Interviewer: The target is a DUF3284 domain-containing protein from Bacillota, possibly just one domain of it: MIQVQELLYIDAADFFKHIAESVAYDISEATGKKVRVKQLHKGFSYKKTMKNKVGRKGEVDINITEWDPPHIYKAEFSSYGGVNTLSYEIEDLADGRIGVTYSEDFKGRNRSSDWNFKLMNLFYKGRAKKRATRLLRAVEKYAQEEKAKENKIEDNQEA

The starting design is an 88-residue minibinder: MSLEEFEEFLARFFGIVLENEIILNANPLFSRDLSFDEWFEDLYDVFRDFFEEIYGDIEGYDFDDFSYEQIRELFKKQLEKEKKLAAQ

Modelled complex:
């Protein structure tokens, strides 16, 4: 399991909104039907087809295991190769920031050689943590940019 | 360690990564199209650590015998091989 914790300069509702919209978009793309954030709930499930770096296809089953806006989102991603779970837990801080705890846990299918097991442990510990840190900072930056656009629209003094 | 033996290790590394990449990238917030350089940089430390896990206790096997740029070119070569196989 990896865990990343960040203090972000946005509120929980703004952070969760971007997560929820990304989830709804992913479902809509995977199913070909428009799915709105209001339809998301614990137990919501869907399938999607993905390609790896060389274009080979695989199917992923996704189940939302916890859905408690704006503080908790958890999902389970299952494929032939194994199961990956993710967790977002969001805490409001007294200074107006949020504390975001992001977690991932990967369990590989028990059919691989000793090399598969060793490599997936190393891959998961190193790569997933770096990706999660980049993700949390990207969401913060995007949310701050959206807020800046709103303020600029109200402020009409720029020539 | 010979270049041929290193290339065989690298090919095995690729096979495992490509087999599992779909589930590890299934999170929609991570579904980004990476350039080769971005993809290689994500994998380089994992590749080095895996080499040390397999060969770290074996005399005559030294990861530092291969430069960063040499490994990068071998990754390119192997990726092209895997793309051709996937297109069949």
């Amino acid at each position: 399991m990896i865990q990343v914790q960040e203090l972000l300069y946005i509120d929980a509702a703004d952070f969760f909104k971007h997560i929820a919209e990304s989830v709804a978009y992913d479902i809509s793309e995977a199913t070909g039907k428009k799915v709105r954030v209001k339809q998301l709930h614990k137990g919501f499930s869907y399938k999607k087809t993905m390609k790896n770096k060389v274009g080979r296809k695989g199917e992923v089953d996704i189940n939302i295991t916890e859905w408690d806006p704006p503080h908790i989102y958890k999902a389970e991603f299952s494929s032939y190769g194994g199961v990956n779970t993710l967790s977002y837990e969001i805490e409001d801080l007294a200074d107006g920031r949020i504390g975001v705890t992001y977690s991932e846990d990967f369990k590989g299918r028990n059919r691989s050689s000793d090399w598969n097991f060793k490599l997936m442990n190393l891959f998961y510990k190193g790569r997933a943590k770096k990706r999660a840190t980049r993700l949390l900072r990207a969401v913060e930056k995007y949310a701050q940019e959206e807020k800046a656009k709103e303020n600029k629209i109200e402020d009409n003094q720029e020539a | 360690m010979s270049l041929e033996e290193f290339e065989e290790f690298l090919a095995r590394f690729f096979g495992i990564v490509l087999e599992n990449e779909i589930i590890l990238n299934a999170n929609p917030l991570f579904s980004r199209d990476l350039s080769f350089d971005e993809w290689f940089e994500d994998l380089y430390d994992v590749f080095r650590d895996f080499f040390e896990e397999i060969y770290g206790d074996i005399e005559g096997y030294d990861f530092d015998d291969f430069s960063y740029e040499q490994i990068r070119e071998l990754f390119k070569k192997q990726l092209e091989k895997e793309k051709k196989l996937a297109a069949q």

Where do they meet?

Designer: The binder's first two helices lie against a helical stretch of the target bearing W115, L119, L122 and F123, with R127 and R131 further along. The end of helix 1 and the following loop reach target strands around F77, while helix 3 touches the target's K53 and V54. All structures and outcomes here are computed predictions, not experimental measurements.

Interviewer: How does predicted affinity change with D42E, in binder helix 2?

Designer: It holds steady. Aspartate forms salt bridges with the target's R127 and R134, and the longer glutamate also reaches R131. That brings no clear gain, so the start remains the working design.

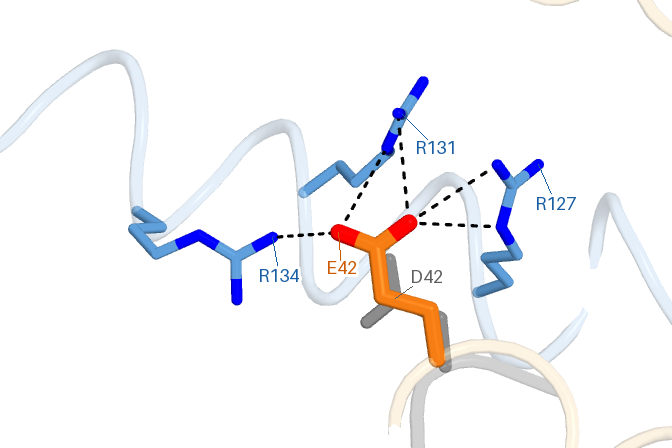
D42E, with the old side chain in gray, the new one in orange, and target residues R127, R131 and R134 in blue. Dashes in these pictures mark polar contacts in a single prediction; the text goes by what most predictions agree on, which may be fewer bonds.

Interviewer: After L24F, in helix 1, how well does it bind?

Designer: Probably about as well, by the prediction. Phenylalanine keeps leucine's contact with target F123 and its backbone hydrogen bond to R131, but trades M120 for Y124, R127 and A128. The exchange seems even, and leucine stays.

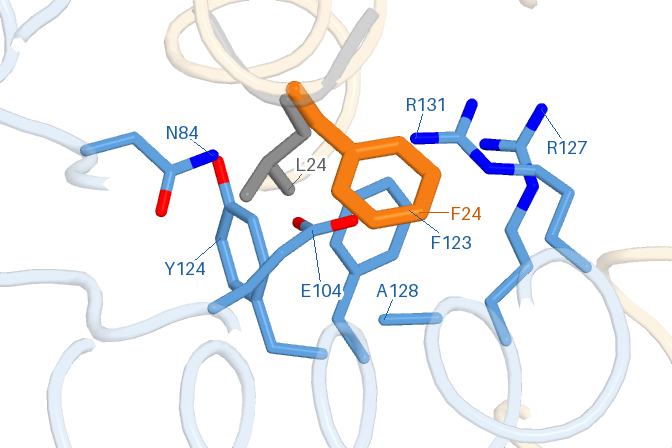
L24F, with target residues including F123, Y124, R127 and R131.

Interviewer: Does a variant with I22L and N25F, both in helix 1, hold on as well?

Designer: No, it is predicted to hold on less well. I22 rests against the target's M50, K51 and N52, and N25 hydrogen-bonds to R131, which a phenylalanine side chain cannot do. The variant has no reliable modelled placement, so its contacts can't explain the drop. Neither substitution is kept.

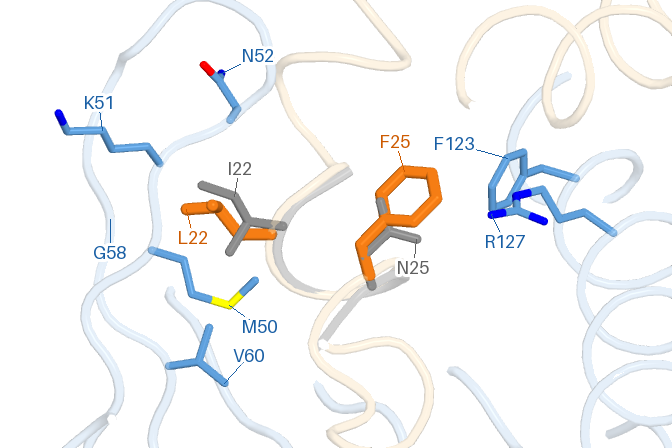
I22L and N25F, with target residues including M50, N52, F123 and R127.

Interviewer: What does V46L, in helix 2, do to predicted affinity?

Designer: It rises sharply. Valine touches only the target's F123, whereas leucine reaches L119 and L122 too. The extra carbon plausibly fills space against this hydrophobic surface. This becomes the working design.

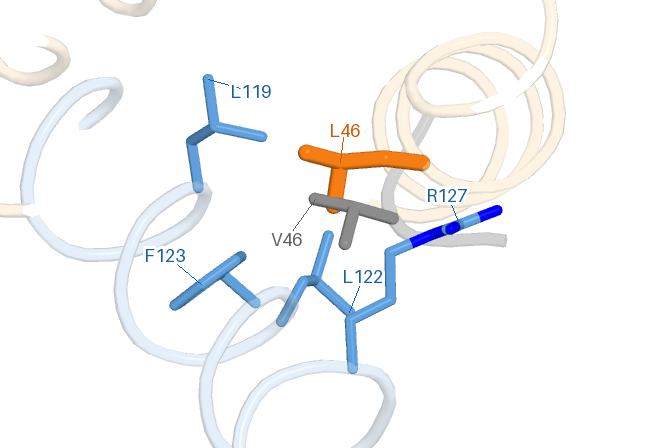
V46L, with target residues L119, L122, F123 and R127.

Interviewer: How well does it bind after F13I in helix 1 and P28Q in the loop?

Designer: Far less well, the prediction says. Isoleucine keeps F13's contact with target L119 and adds W115. Glutamine leaves target D26, where proline sat, for R131, and its loop neighbors lose contacts. Proline's rigidity may shape that loop, but either substitution could be responsible. Both are dropped.

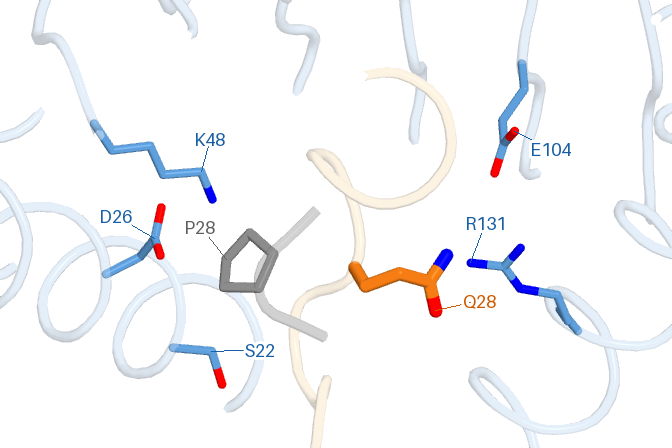
P28Q, with target residues including D26 and R131.

Interviewer: Does A86M, in helix 3, hold on as well?

Designer: Yes, about as well in the model. Alanine already meets the target's V54 and R56, and methionine adds only G55. Extra bulk seems to buy little at this edge, so alanine stays.

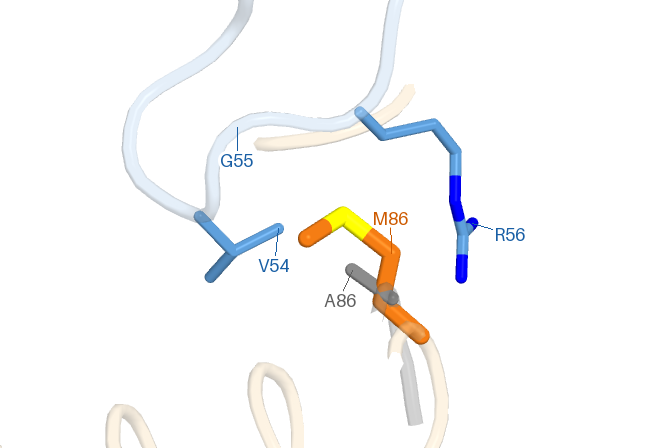
A86M, with target residues V54, G55 and R56.

Interviewer: Describe the change in predicted affinity from L46A with A86Y.

Designer: It falls steeply. Alanine 46 loses the target's L119 and L122, retaining just F123, while tyrosine 86 touches the same residues methionine did. Lost hydrophobic packing is the likelier cause, though this step doesn't isolate it. The working design stands.

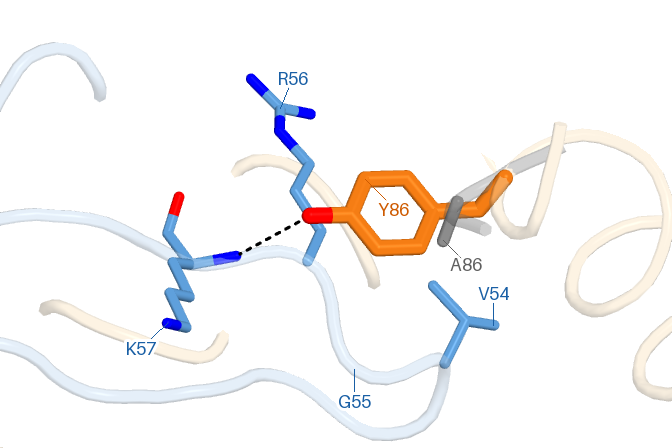
A86Y, with target residues V54, G55, R56 and K57.

Interviewer: And binding after P28H with F50L, the latter in helix 2?

Designer: It is expected to be much weaker. Histidine, like glutamine, moves from target D26 to R131. Leucine 50 keeps the target's K118, L119 and L122 but loses W115, which the aromatic ring reached. Either loss could matter, and both substitutions are discarded.

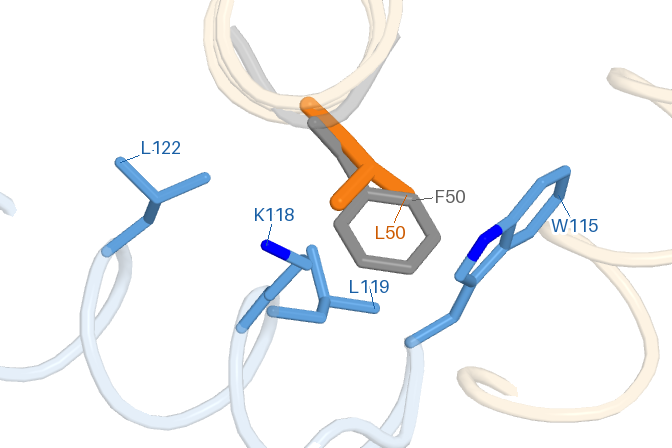
F50L, with target residues W115, K118, L119 and L122.

Interviewer: Does the variant with L46F and A86W hold on as well?

Designer: No, its predicted hold is far weaker. Phenylalanine keeps leucine's target partners and adds R127, and tryptophan adds G55. The contacts don't explain the decline, although one of the rings may fit poorly. Neither carries forward.

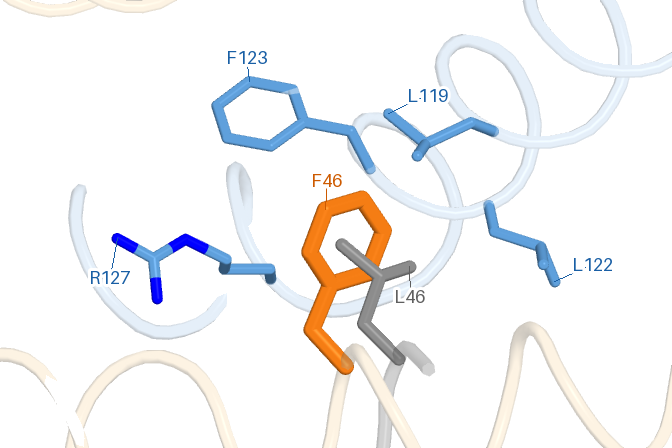
L46F, with target residues L119, L122, F123 and R127.

Interviewer: What happens to predicted affinity with L24M and the loop substitution L29E?

Designer: It rises. Methionine keeps the target's M120, F123 and R131 but gives up F106 and Y124. Leucine 29 lay against target S22 and L135; glutamate retains L135 and hydrogen-bonds to H18 and S22. A polar group may suit that partly polar spot, but the credit belongs to the pair. Both enter the working design.

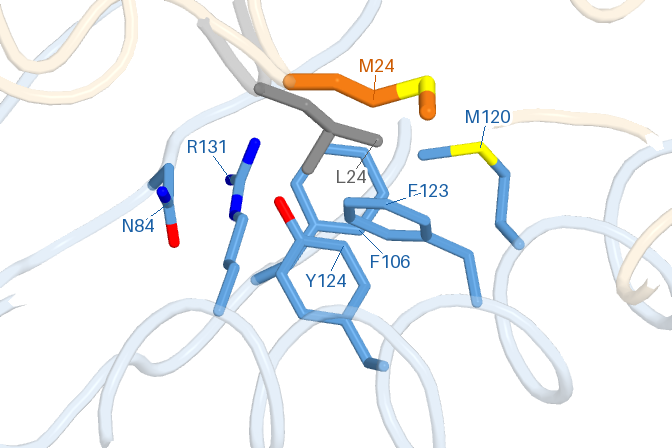
L24M, with target residues including F106, M120, F123 and Y124.

Interviewer: After I16Y in helix 1 and D49S in helix 2, how well does it bind?

Designer: Less well, according to the model. Tyrosine keeps target N116 but swaps W115 and L119 for M120. Serine rests on target L122, which aspartate only grazed. Isoleucine may fit the hydrophobic patch better, though the two effects can't be separated. Neither is adopted.

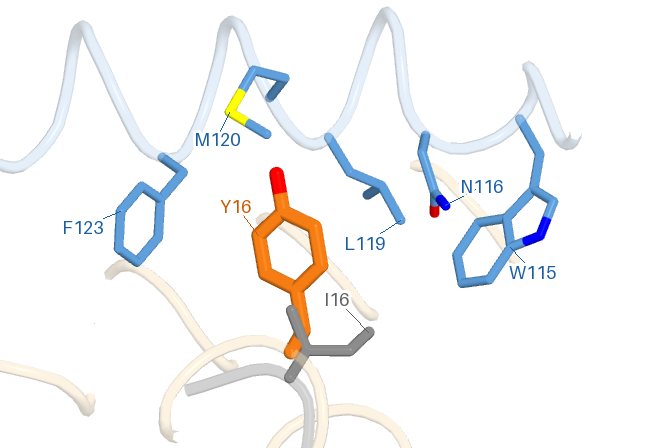
I16Y, with target residues including W115, N116, L119 and M120.

Interviewer: With L46I and Y68R, the latter in helix 3, does it hold on as well?

Designer: No, predicted binding is much weaker. Isoleucine branches nearer the backbone than leucine and misses the target's L119 and L122, touching F123 and R127. Neither residue at 68 makes a lasting target contact. That points toward position 46, although arginine could disturb the binder's own fold. The working design is unchanged.

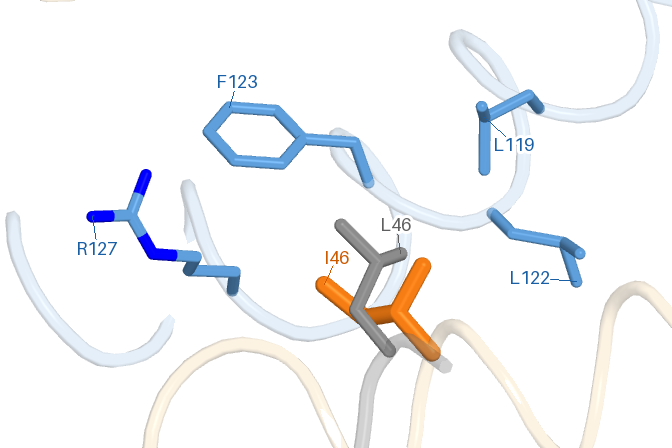
L46I, with target residues L119, L122, F123 and R127.

Interviewer: How does predicted affinity respond to E29Q with L46F?

Designer: It falls. Neutral glutamine keeps the hydrogen bond to target S22 but exchanges H18 for Y88. Phenylalanine this time leaves the target's L119 and L122, lying against F123, G126 and R127. Either could contribute, and both are set aside.

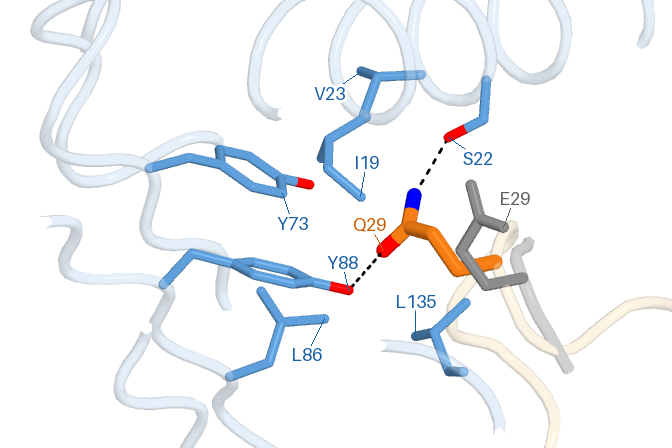
E29Q, with target residues including I19, S22, Y88 and L135.

Interviewer: How well does the present working design bind after D42E?

Designer: About as well as before, in the prediction. Both acids form a salt bridge and a backbone hydrogen bond with target R127, and glutamate adds some packing against it. Either length seems adequate, so aspartate remains.

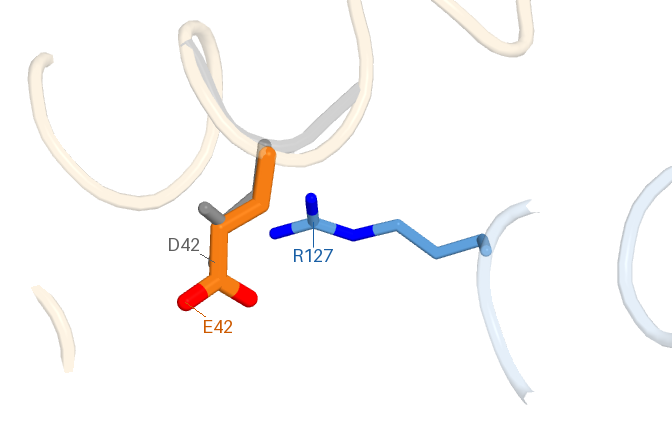
D42E, with target residue R127.

Interviewer: Does R12W, in helix 1, hold on as well?

Designer: No, it is predicted to hold on far less well. Arginine lies against target W115, while tryptophan loses that contact and only brushes L119. The binder's F9 also loses W115, and its D42 loses R127. The bulky ring may shift how the binder sits, and arginine stays.

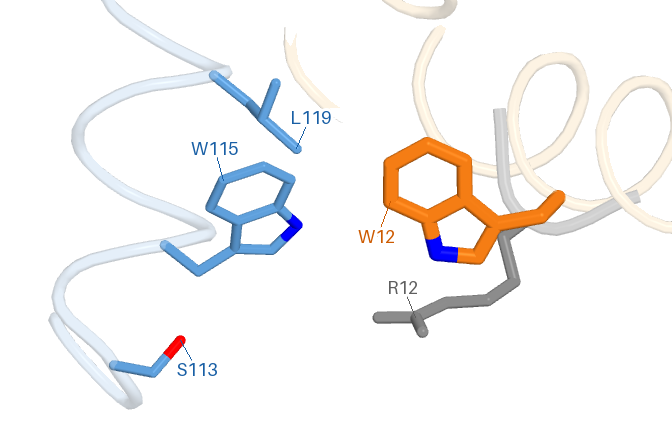
R12W, with target residues S113, W115 and L119.

Interviewer: Describe the change in predicted affinity from F9W with N20D, both in helix 1.

Designer: It drops sharply. Position 9 still meets target W115, and position 20 keeps M120 and adds Y124. However, the binder's F13 loses L119 and its M24 loses M120. Added bulk or a charge beside hydrophobic residues could be the cause. Neither is kept.

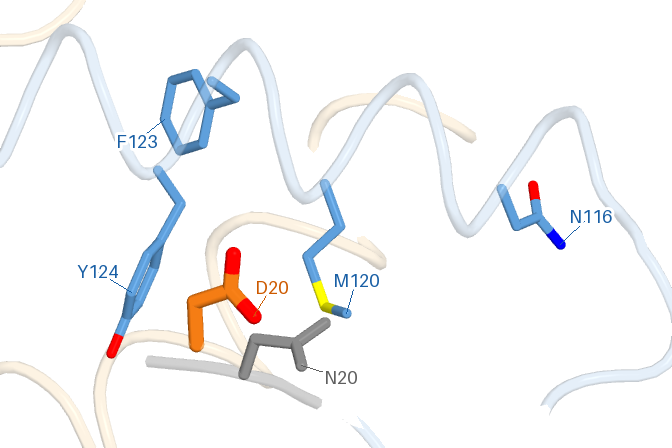
N20D, with target residues N116, M120, F123 and Y124.

Interviewer: Which design is best overall?

Designer: The one carrying V46L, L24M and L29E. It has a confidently modelled interface and is predicted to bind far better than the start: MSLEEFEEFLARFFGIVLENEIIMNANPEFSRDLSFDEWFEDLYDLFRDFFEEIYGDIEGYDFDDFSYEQIRELFKKQLEKEKKLAAQ

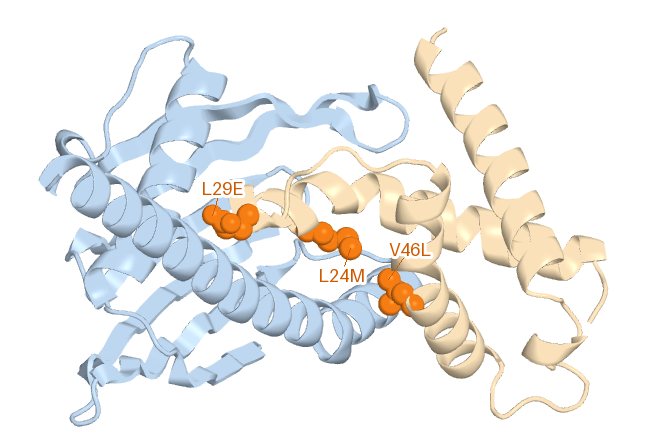
The final complex, with the target in pale blue, the binder in pale orange, and side chains that differ from the start as orange spheres.

Interviewer: What does this target want from a binder?

Designer: The predictions favor close hydrophobic packing on its W115, L119, L122 and F123. Leucine at binder position 46 has the clearest support: valine does much worse, and every variant with alanine, isoleucine or phenylalanine there also loses, though each carries another substitution. Arginine is favored over tryptophan at 12. The binder's F9, F13, I16 and F50 complete that patch, while its I22 and I23 cover the target's strands.

Elsewhere, the predictions favor methionine at 24 together with glutamate at 29, which hydrogen-bonds to target H18 and S22. Either acid serves at 42, opposite target R127. Proline at 28 looks worth keeping, though it is only replaced in paired substitutions. Avoid adding bulk just to gain contacts: phenylalanine at 24 and methionine at 86 touch more of the target with no predicted benefit.